Nanobody against SdhE: working through replacements on a helical, lysine-rich face

The problem with this site is that it is greasy and charged at once. The target, the bacterial FAD assembly factor SdhE, offers a helical surface where Leu4, Leu41, Leu45 and Met48 form an oily patch. Around it sit the basic residues Lys7, Lys38 and Lys44 and the acidic residues Glu37, Glu42 and Glu66. A binder has to cover the oil and still answer the charges. Structures and effects alike were computed, not measured: each effect below rests on how a structure prediction model scored the interface.

Target sequence: MDILRKKLLFRSSHRGTKEMDILLGTFFKDNYDLLNEKELLEFKLLLMITDKALSDWLIMGKNAPEIDNIEISKRLKEYVIKRALKN

Starting nanobody: QVQLQESGGGLVQAGGSLRLSCAASGSVSSIDIMGWYRQAPGKQREFVAISLDTTTLYAGSVKGRFTISRDNAKNTVYLQMNSLEPEDTAVYYCNVDTVYGEYWGQGTQVTVSA

Backbone model:
Amino acid sequence: MDILRKKLLFRSSHRGTKEMDILLGTFFKDNYDLLNEKELLEFKLLLMITDKALSDWLIMGKNAPEIDNIEISKRLKEYVIKRALKN
Amino acid sequence: QVQLQESGGGLVQAGGSLRLSCAASGSVSSIDIMGWYRQAPGKQREFVAISLDTTTLYAGSVKGRFTISRDNAKNTVYLQMNSLEPEDTAVYYCNVDTVYGEYWGQGTQVTVSA
């Protein structure tokens, strides 16, 4: 695991609310070997978005073009849907 | 390795405008993150604006007043700062994030007088 991936794993699990920490941390842990260089940097952008904005977009389905423009956000949405269906 | 040189800082009255420039030397690609952070005296460095490819993000405190733009041919990122307030007074740092490392400029002072 390279330095960037290790750093992002830690930051995604320690950024704010428990709900967002669990969700982003597990998404990154499950996918970190599958992400290319662009996707790693895009995930870093997702970590900079406030928990409220991210939760509104991800959980409440509110429009957020600035988040939708980060291409890895689509994989995050798919991950959340897949995880919800499994339960 | 990436070296960064900021320019465009200075003293301006509240309500005024400044444009910061940051020229990068070395290997920077359109998928690398380029952006601006700032640090006021006695405070932690805070995010201002970043650009990755066609995506931009802004801190809430500057949204609508500041605009980041990028010229990949010149390896240069710009920050257009309008409607400046005294609370914007800080040292502004250029930042480039790549998968190989984080790179920082030396900073340029922006001072906004009331």

In the starting model, the nanobody's Ile33, Ile50, Leu52 and Val99 covered the target's leucines, with Ile31 against the target's Lys38. Asp53 paired with Lys38, Asp97 with Lys44, Glu102 with Lys7 and Lys44, and the nanobody's Lys63 with the target's Glu66. Thr55 hydrogen-bonded to the backbone of the target's Asn69. This design was the first incumbent.

The first mutant carried D97L, in CDR3, and its predicted affinity decreased, so the incumbent stayed. Asp97 had formed a salt bridge with the target's Lys44. Leucine has no charge to offer a lysine, which probably explains the loss, though the model gave no trustworthy placement for the new side chain.

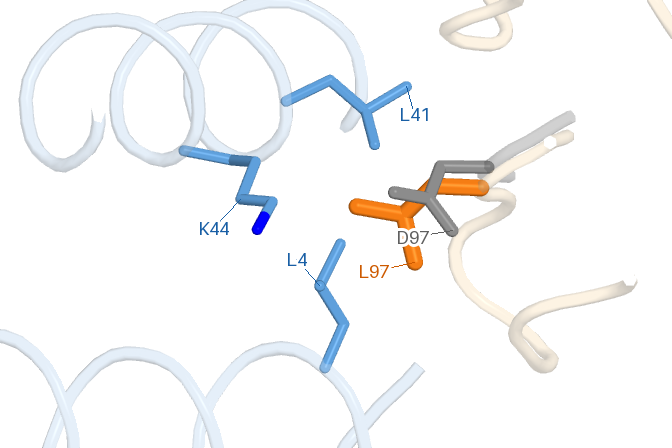
D97L beside the target's Leu4, Leu41 and Lys44, with the old side chain gray, the new one orange and the target's residues blue. Only one of the repeated predictions is pictured each time, with dashes for its possible hydrogen bonds; some don't hold up in repeat predictions, and the text doesn't count them.

Next came T56K/Y100T, in CDR2 and CDR3, and predicted affinity was essentially unchanged; the incumbent was kept. Thr56 had only grazed the target's Glu66, and Tyr100 only grazed Glu37. Neither new side chain made a lasting contact. Little was there to lose, which fits the flat result.

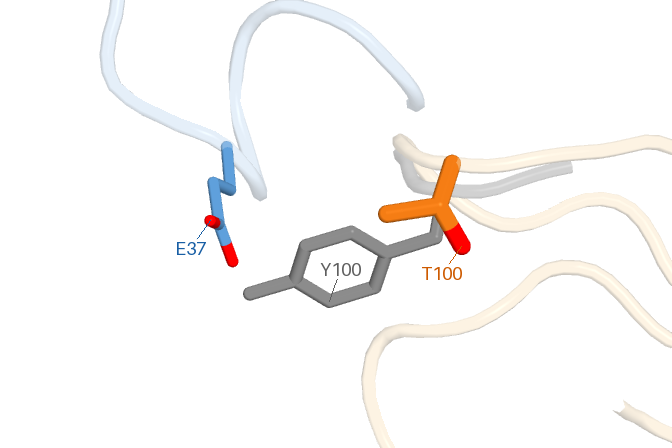
Y100T near the target's Glu37.

The L52I/V99L mutant was disfavored by the calculation, and the incumbent stood. Leu52 (CDR2) had lain against the target's Leu41, Glu42 and Leu45, and Val99 (CDR3) against Leu4, Glu37 and Leu41. Both replacements stayed greasy, so oiliness alone was evidently not enough; side-chain shape may matter. The two were not separated, and their new contacts could not be read reliably.

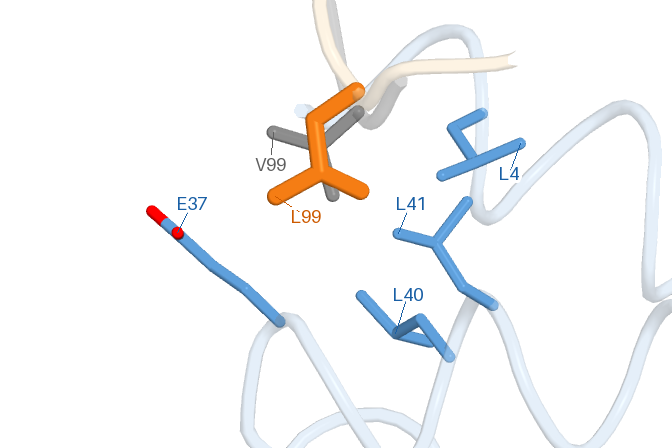
V99L among the target's Leu4, Glu37, Leu40 and Leu41.

I31T/D53N/T56S was predicted to diminish binding, and was set aside. In the incumbent, Ile31 (CDR1) rested on the target's Lys38 while Asp53 (CDR2) held the same lysine in a salt bridge; Thr56 was marginal. Asparagine is neutral and cannot keep that charge pairing, and threonine is smaller and more polar than isoleucine. Either could have contributed, but the trial cannot say how much.

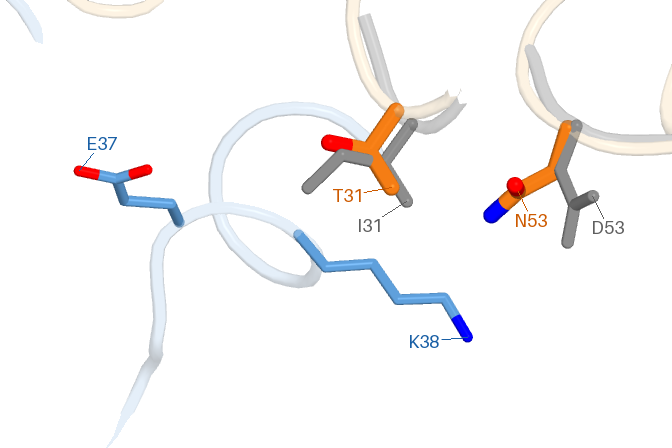
I31T and D53N near the target's Glu37 and Lys38.

A single replacement followed, I33W in CDR1, and the modelled interaction came out about as strong as before. The incumbent was retained. Ile33 had covered the target's Leu41, Lys44 and Leu45. Trp33 covered Leu4, Lys7, Leu8, Leu41 and Lys44 instead, but in a different overall pose. The larger aromatic ring evidently found oily surface of its own, without a predicted gain.

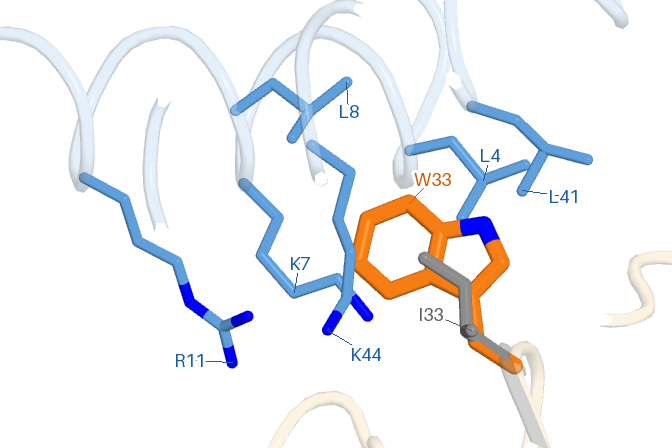
I33W near the target's Leu4, Lys7, Leu8, Arg11, Leu41 and Lys44, with the old binder laid onto the new pose.

I31L/I50V/L57Q weakened the modelled interaction, leaving the incumbent in place. Ile50 had sat on the target's Leu45 and Met48, and Leu57 on Leu45 and Glu66, both from CDR2. Valine is smaller than isoleucine, and glutamine is polar where leucine was greasy, so poorer cover of the oily patch is a reasonable guess. I31L came along too, and the blame cannot be divided.

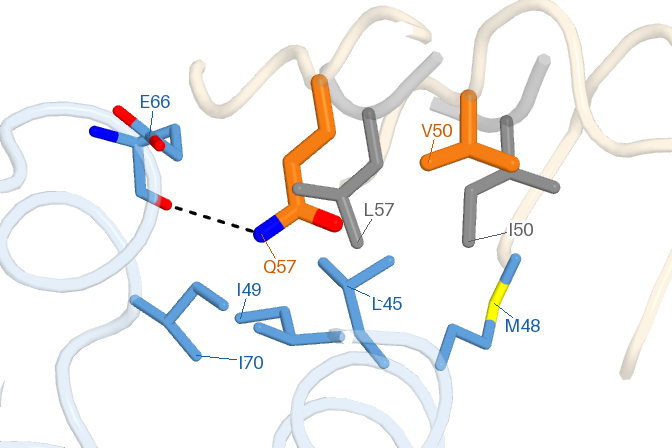
I50V and L57Q near the target's Leu45, Met48, Ile49, Glu66 and Ile70.

L52E, tested alone, was also disfavored by the calculation, and the incumbent held. Leu52 touched two target leucines and Glu42. Glutamate puts a negative charge beside that oil and close to another acid, a likely double penalty. No dependable pose emerged to show where the new side chain went.

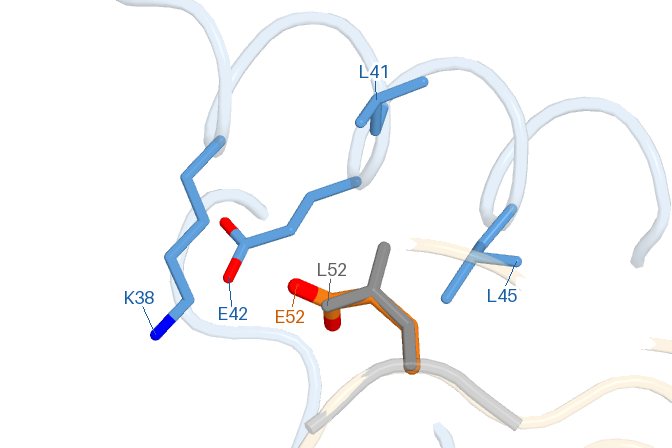
L52E near the target's Lys38, Leu41, Glu42 and Leu45, with the mutant laid onto the earlier design's pose.

With L52W/T55N, predicted affinity barely moved, and the incumbent was not replaced. Trp52 kept contact with the target's Glu42 and Leu45, added Ile70 and hydrogen-bonded to Glu42, but gave up Leu41. Asn55 preserved the hydrogen bond to the backbone of Asn69, while its packing moved from Ile70 to Asn69. Elsewhere, Ile31 gained Leu41 and Ile33 lost Lys44. These exchanges plausibly cancelled out.

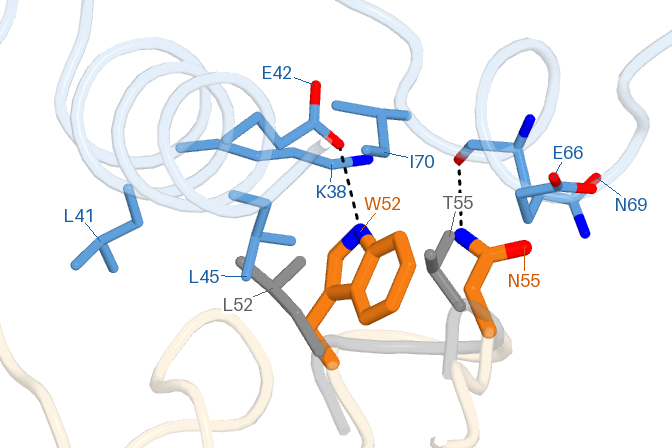
L52W and T55N near the target's Lys38, Leu41, Glu42, Leu45, Glu66, Asn69 and Ile70.

D32M/I50W was likewise predicted to bind about as well as the incumbent, which remained. Residue 32, in CDR1, only brushed the target's Leu41 before and after. Trp50 held Leu45 and Met48 and added Lys44, yet Ile33 lost its contact with Lys44 and Glu102 its salt bridge there. The bulkier ring may have bought its contact at the neighbors' expense.

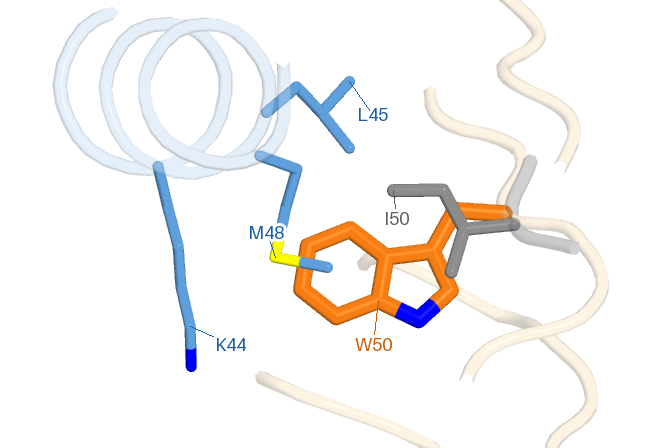
I50W near the target's Lys44, Leu45 and Met48.

L52S/T55V/L57N was predicted to diminish binding, so the incumbent stayed. Two leucines on the oily patch became small or polar residues. Valine, for its part, lacks the hydroxyl with which Thr55 hydrogen-bonded to the backbone of the target's Asn69. Each change looks costly on paper, but they were tested only together, and the new contacts were not resolved.

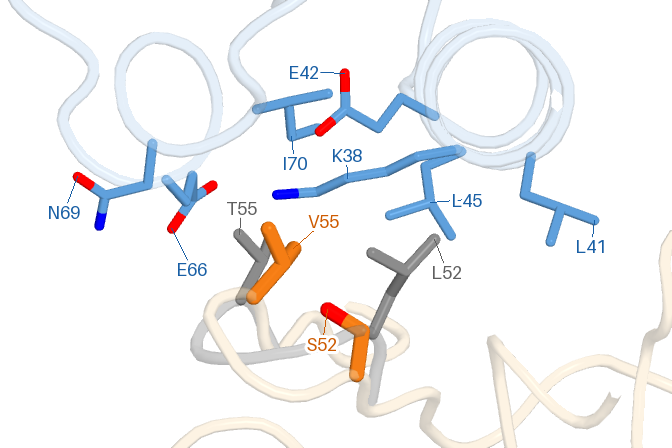
L52S and T55V near the target's Lys38, Leu41, Glu42, Leu45, Glu66, Asn69 and Ile70, with the mutant laid onto the earlier design's pose.

D32N, on its own, increased predicted affinity and became the new incumbent. The asparagine brushed the target's Leu41 just as the aspartate had, and Val99 picked up a contact with Leu40. Removing a charge next to a leucine may have helped, although the contacts themselves changed little.

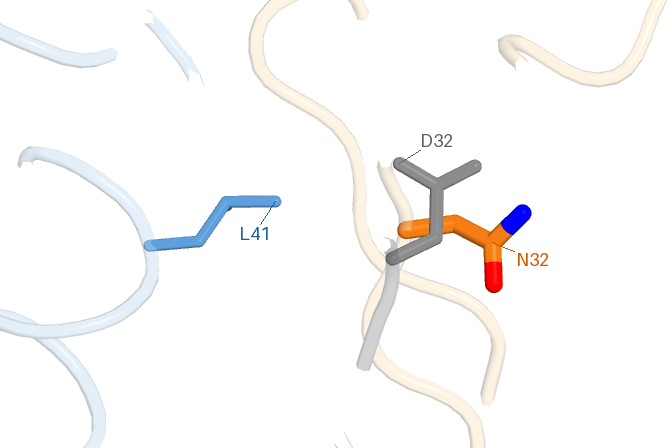
D32N beside the target's Leu41.

Built on that, I50L/T98G was favored by the calculation and took over as incumbent. Leu50 covered the same two target residues as Ile50, Leu45 and Met48. Gly98, in CDR3, has no side chain and still grazed Leu41. Val99 meanwhile lost its contacts with Leu4, Leu40 and Leu41, so the contact list does not explain the gain, and the two replacements were not tested apart.

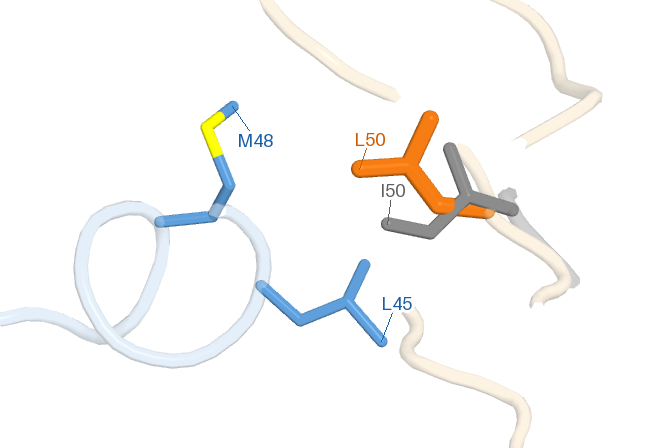
I50L near the target's Leu45 and Met48.

T56K/D97E/Y100T was predicted to boost binding, and it too became the incumbent. Asp97 had paired with the target's Lys44 alone; Glu97 paired with both Lys7 and Lys44. Positions 56 and 100 touched nothing steadily before or after. Since T56K/Y100T had made no real difference in an earlier background, the longer acid is the likelier source of the gain, though D97E was never tried alone.

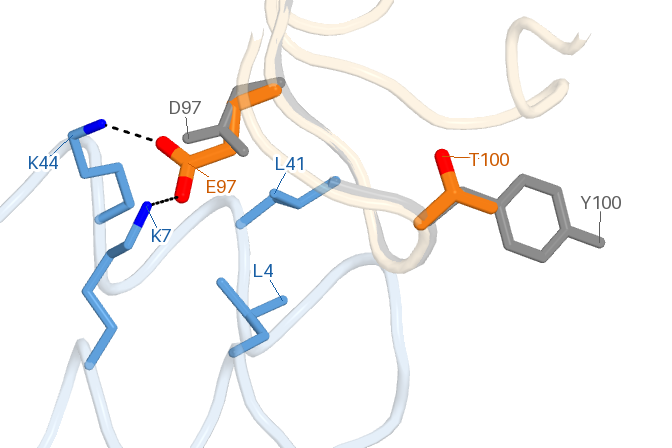
D97E and Y100T near the target's Leu4, Lys7, Leu41 and Lys44.

I31L/L57H fell far below the incumbent in predicted affinity and was dropped. Ile31 now lay against the target's Glu37 and Lys38, and Leu57 against Ile49 and Glu66. Histidine is more polar than leucine and a poorer match for Ile49, which may be part of the trouble. No reliable pose was available, and the damage cannot be assigned to one replacement.

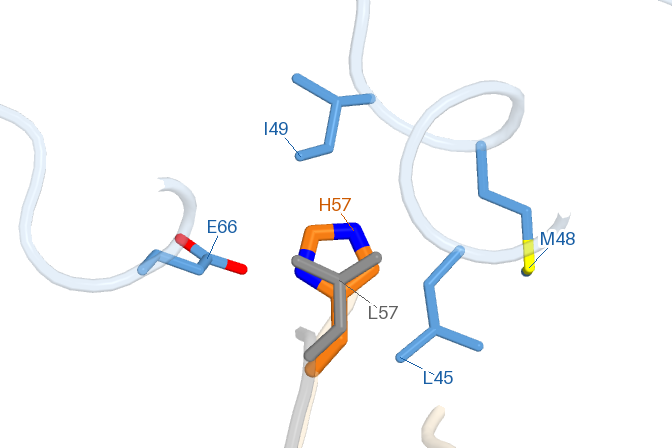
L57H near the target's Leu45, Met48, Ile49 and Glu66.

For I31F/I33S/L52D the modelled interaction was much weaker, and the incumbent was untouched. Ile33 and Leu52 both covered the target's Leu41 and Leu45. Serine is small and polar and aspartate is charged, so the oily patch probably lost much of its cover. I31F cannot be judged from this trio, whose new contacts remained unclear.

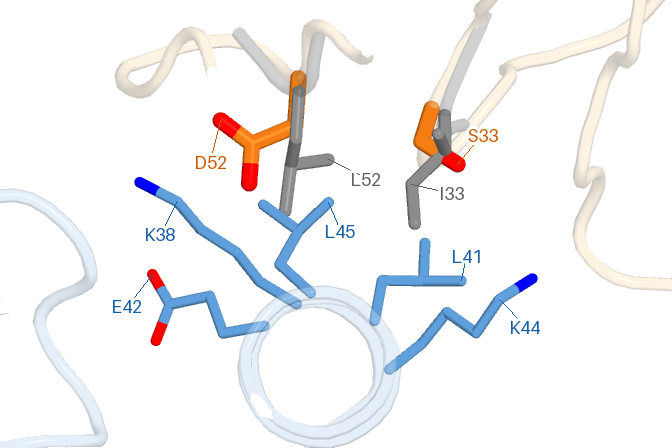
I33S and L52D near the target's Lys38, Leu41, Glu42, Lys44 and Leu45, with the mutant laid onto the earlier design's pose.

V28I/N32S/L50I lowered predicted affinity, so the incumbent was kept. Residue 28 touched nothing steadily, residue 32 still brushed the target's Leu41, and Ile50 still covered Leu45 and Met48. Thr55 gained Leu45 and Glu97 gained packing on Lys44, while Leu57 lost Ile49. That mixed ledger does not account for the drop.

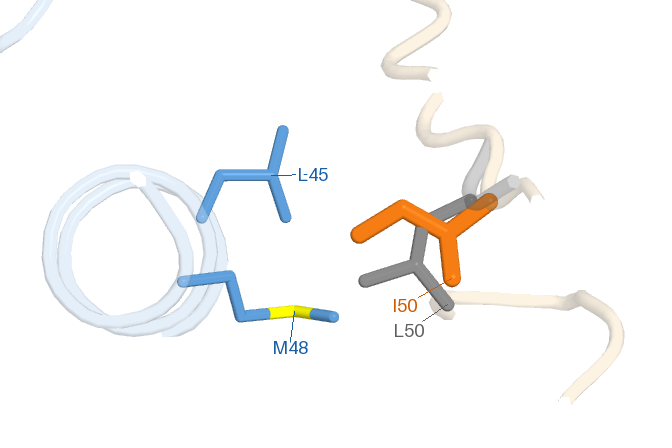
L50I near the target's Leu45 and Met48.

The overall best was therefore the T56K/D97E/Y100T mutant, which also carried D32N and I50L/T98G. Its predicted affinity was far better than the starting design's, with moderate confidence in the modelled interface.

Final nanobody: QVQLQESGGGLVQAGGSLRLSCAASGSVSSINIMGWYRQAPGKQREFVALSLDTTKLYAGSVKGRFTISRDNAKNTVYLQMNSLEPEDTAVYYCNVEGVTGEYWGQGTQVTVSA

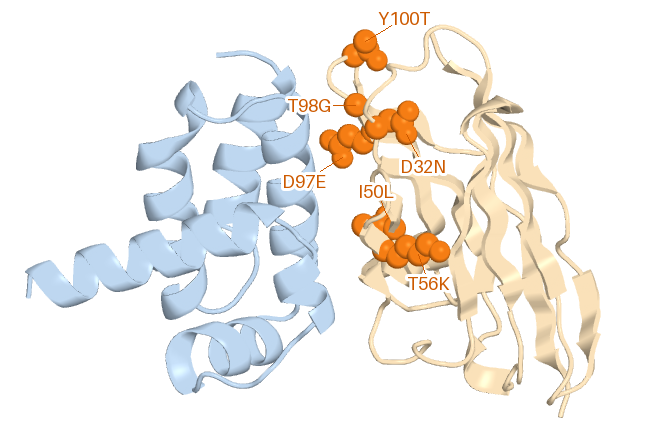
The whole final complex, target pale blue and binder pale orange, with the side chains that differ from the start as orange spheres.

What did the predictions favor for this target? First, grease over the leucine patch. Position 52 wants a large hydrophobic side chain: leucine was kept, tryptophan was tolerated alongside T55N, and glutamate alone was harmful. Position 33 accepted isoleucine or tryptophan. Leucine at 50 appeared in a favored pair, and the mutant that returned it to isoleucine did worse, but other replacements were present both times. Leucine at 57 and valine at 99 are the safe choices, as every mutant that changed them fell, always in company. The same holds for isoleucine at 31.

Second, acids facing the lysines. Position 97 needs a negative charge: leucine there was harmful, and glutamate, reaching both Lys7 and Lys44, is probably better than aspartate. Glu102 and Asp53 also pair with target lysines and are worth keeping, though D53N was tested only in company and Glu102 not at all. Lys63 does the reverse job against Glu66 and was likewise never varied.

Third, small polar details. Position 55 should keep a side chain able to hydrogen-bond to the backbone of Asn69, as threonine and asparagine both did. At 32, asparagine was favored over aspartate. Positions 56 and 100 appear to offer little leverage. Above all, avoid placing polar or acidic side chains over Leu41 and Leu45, or removing the acid that faces Lys44.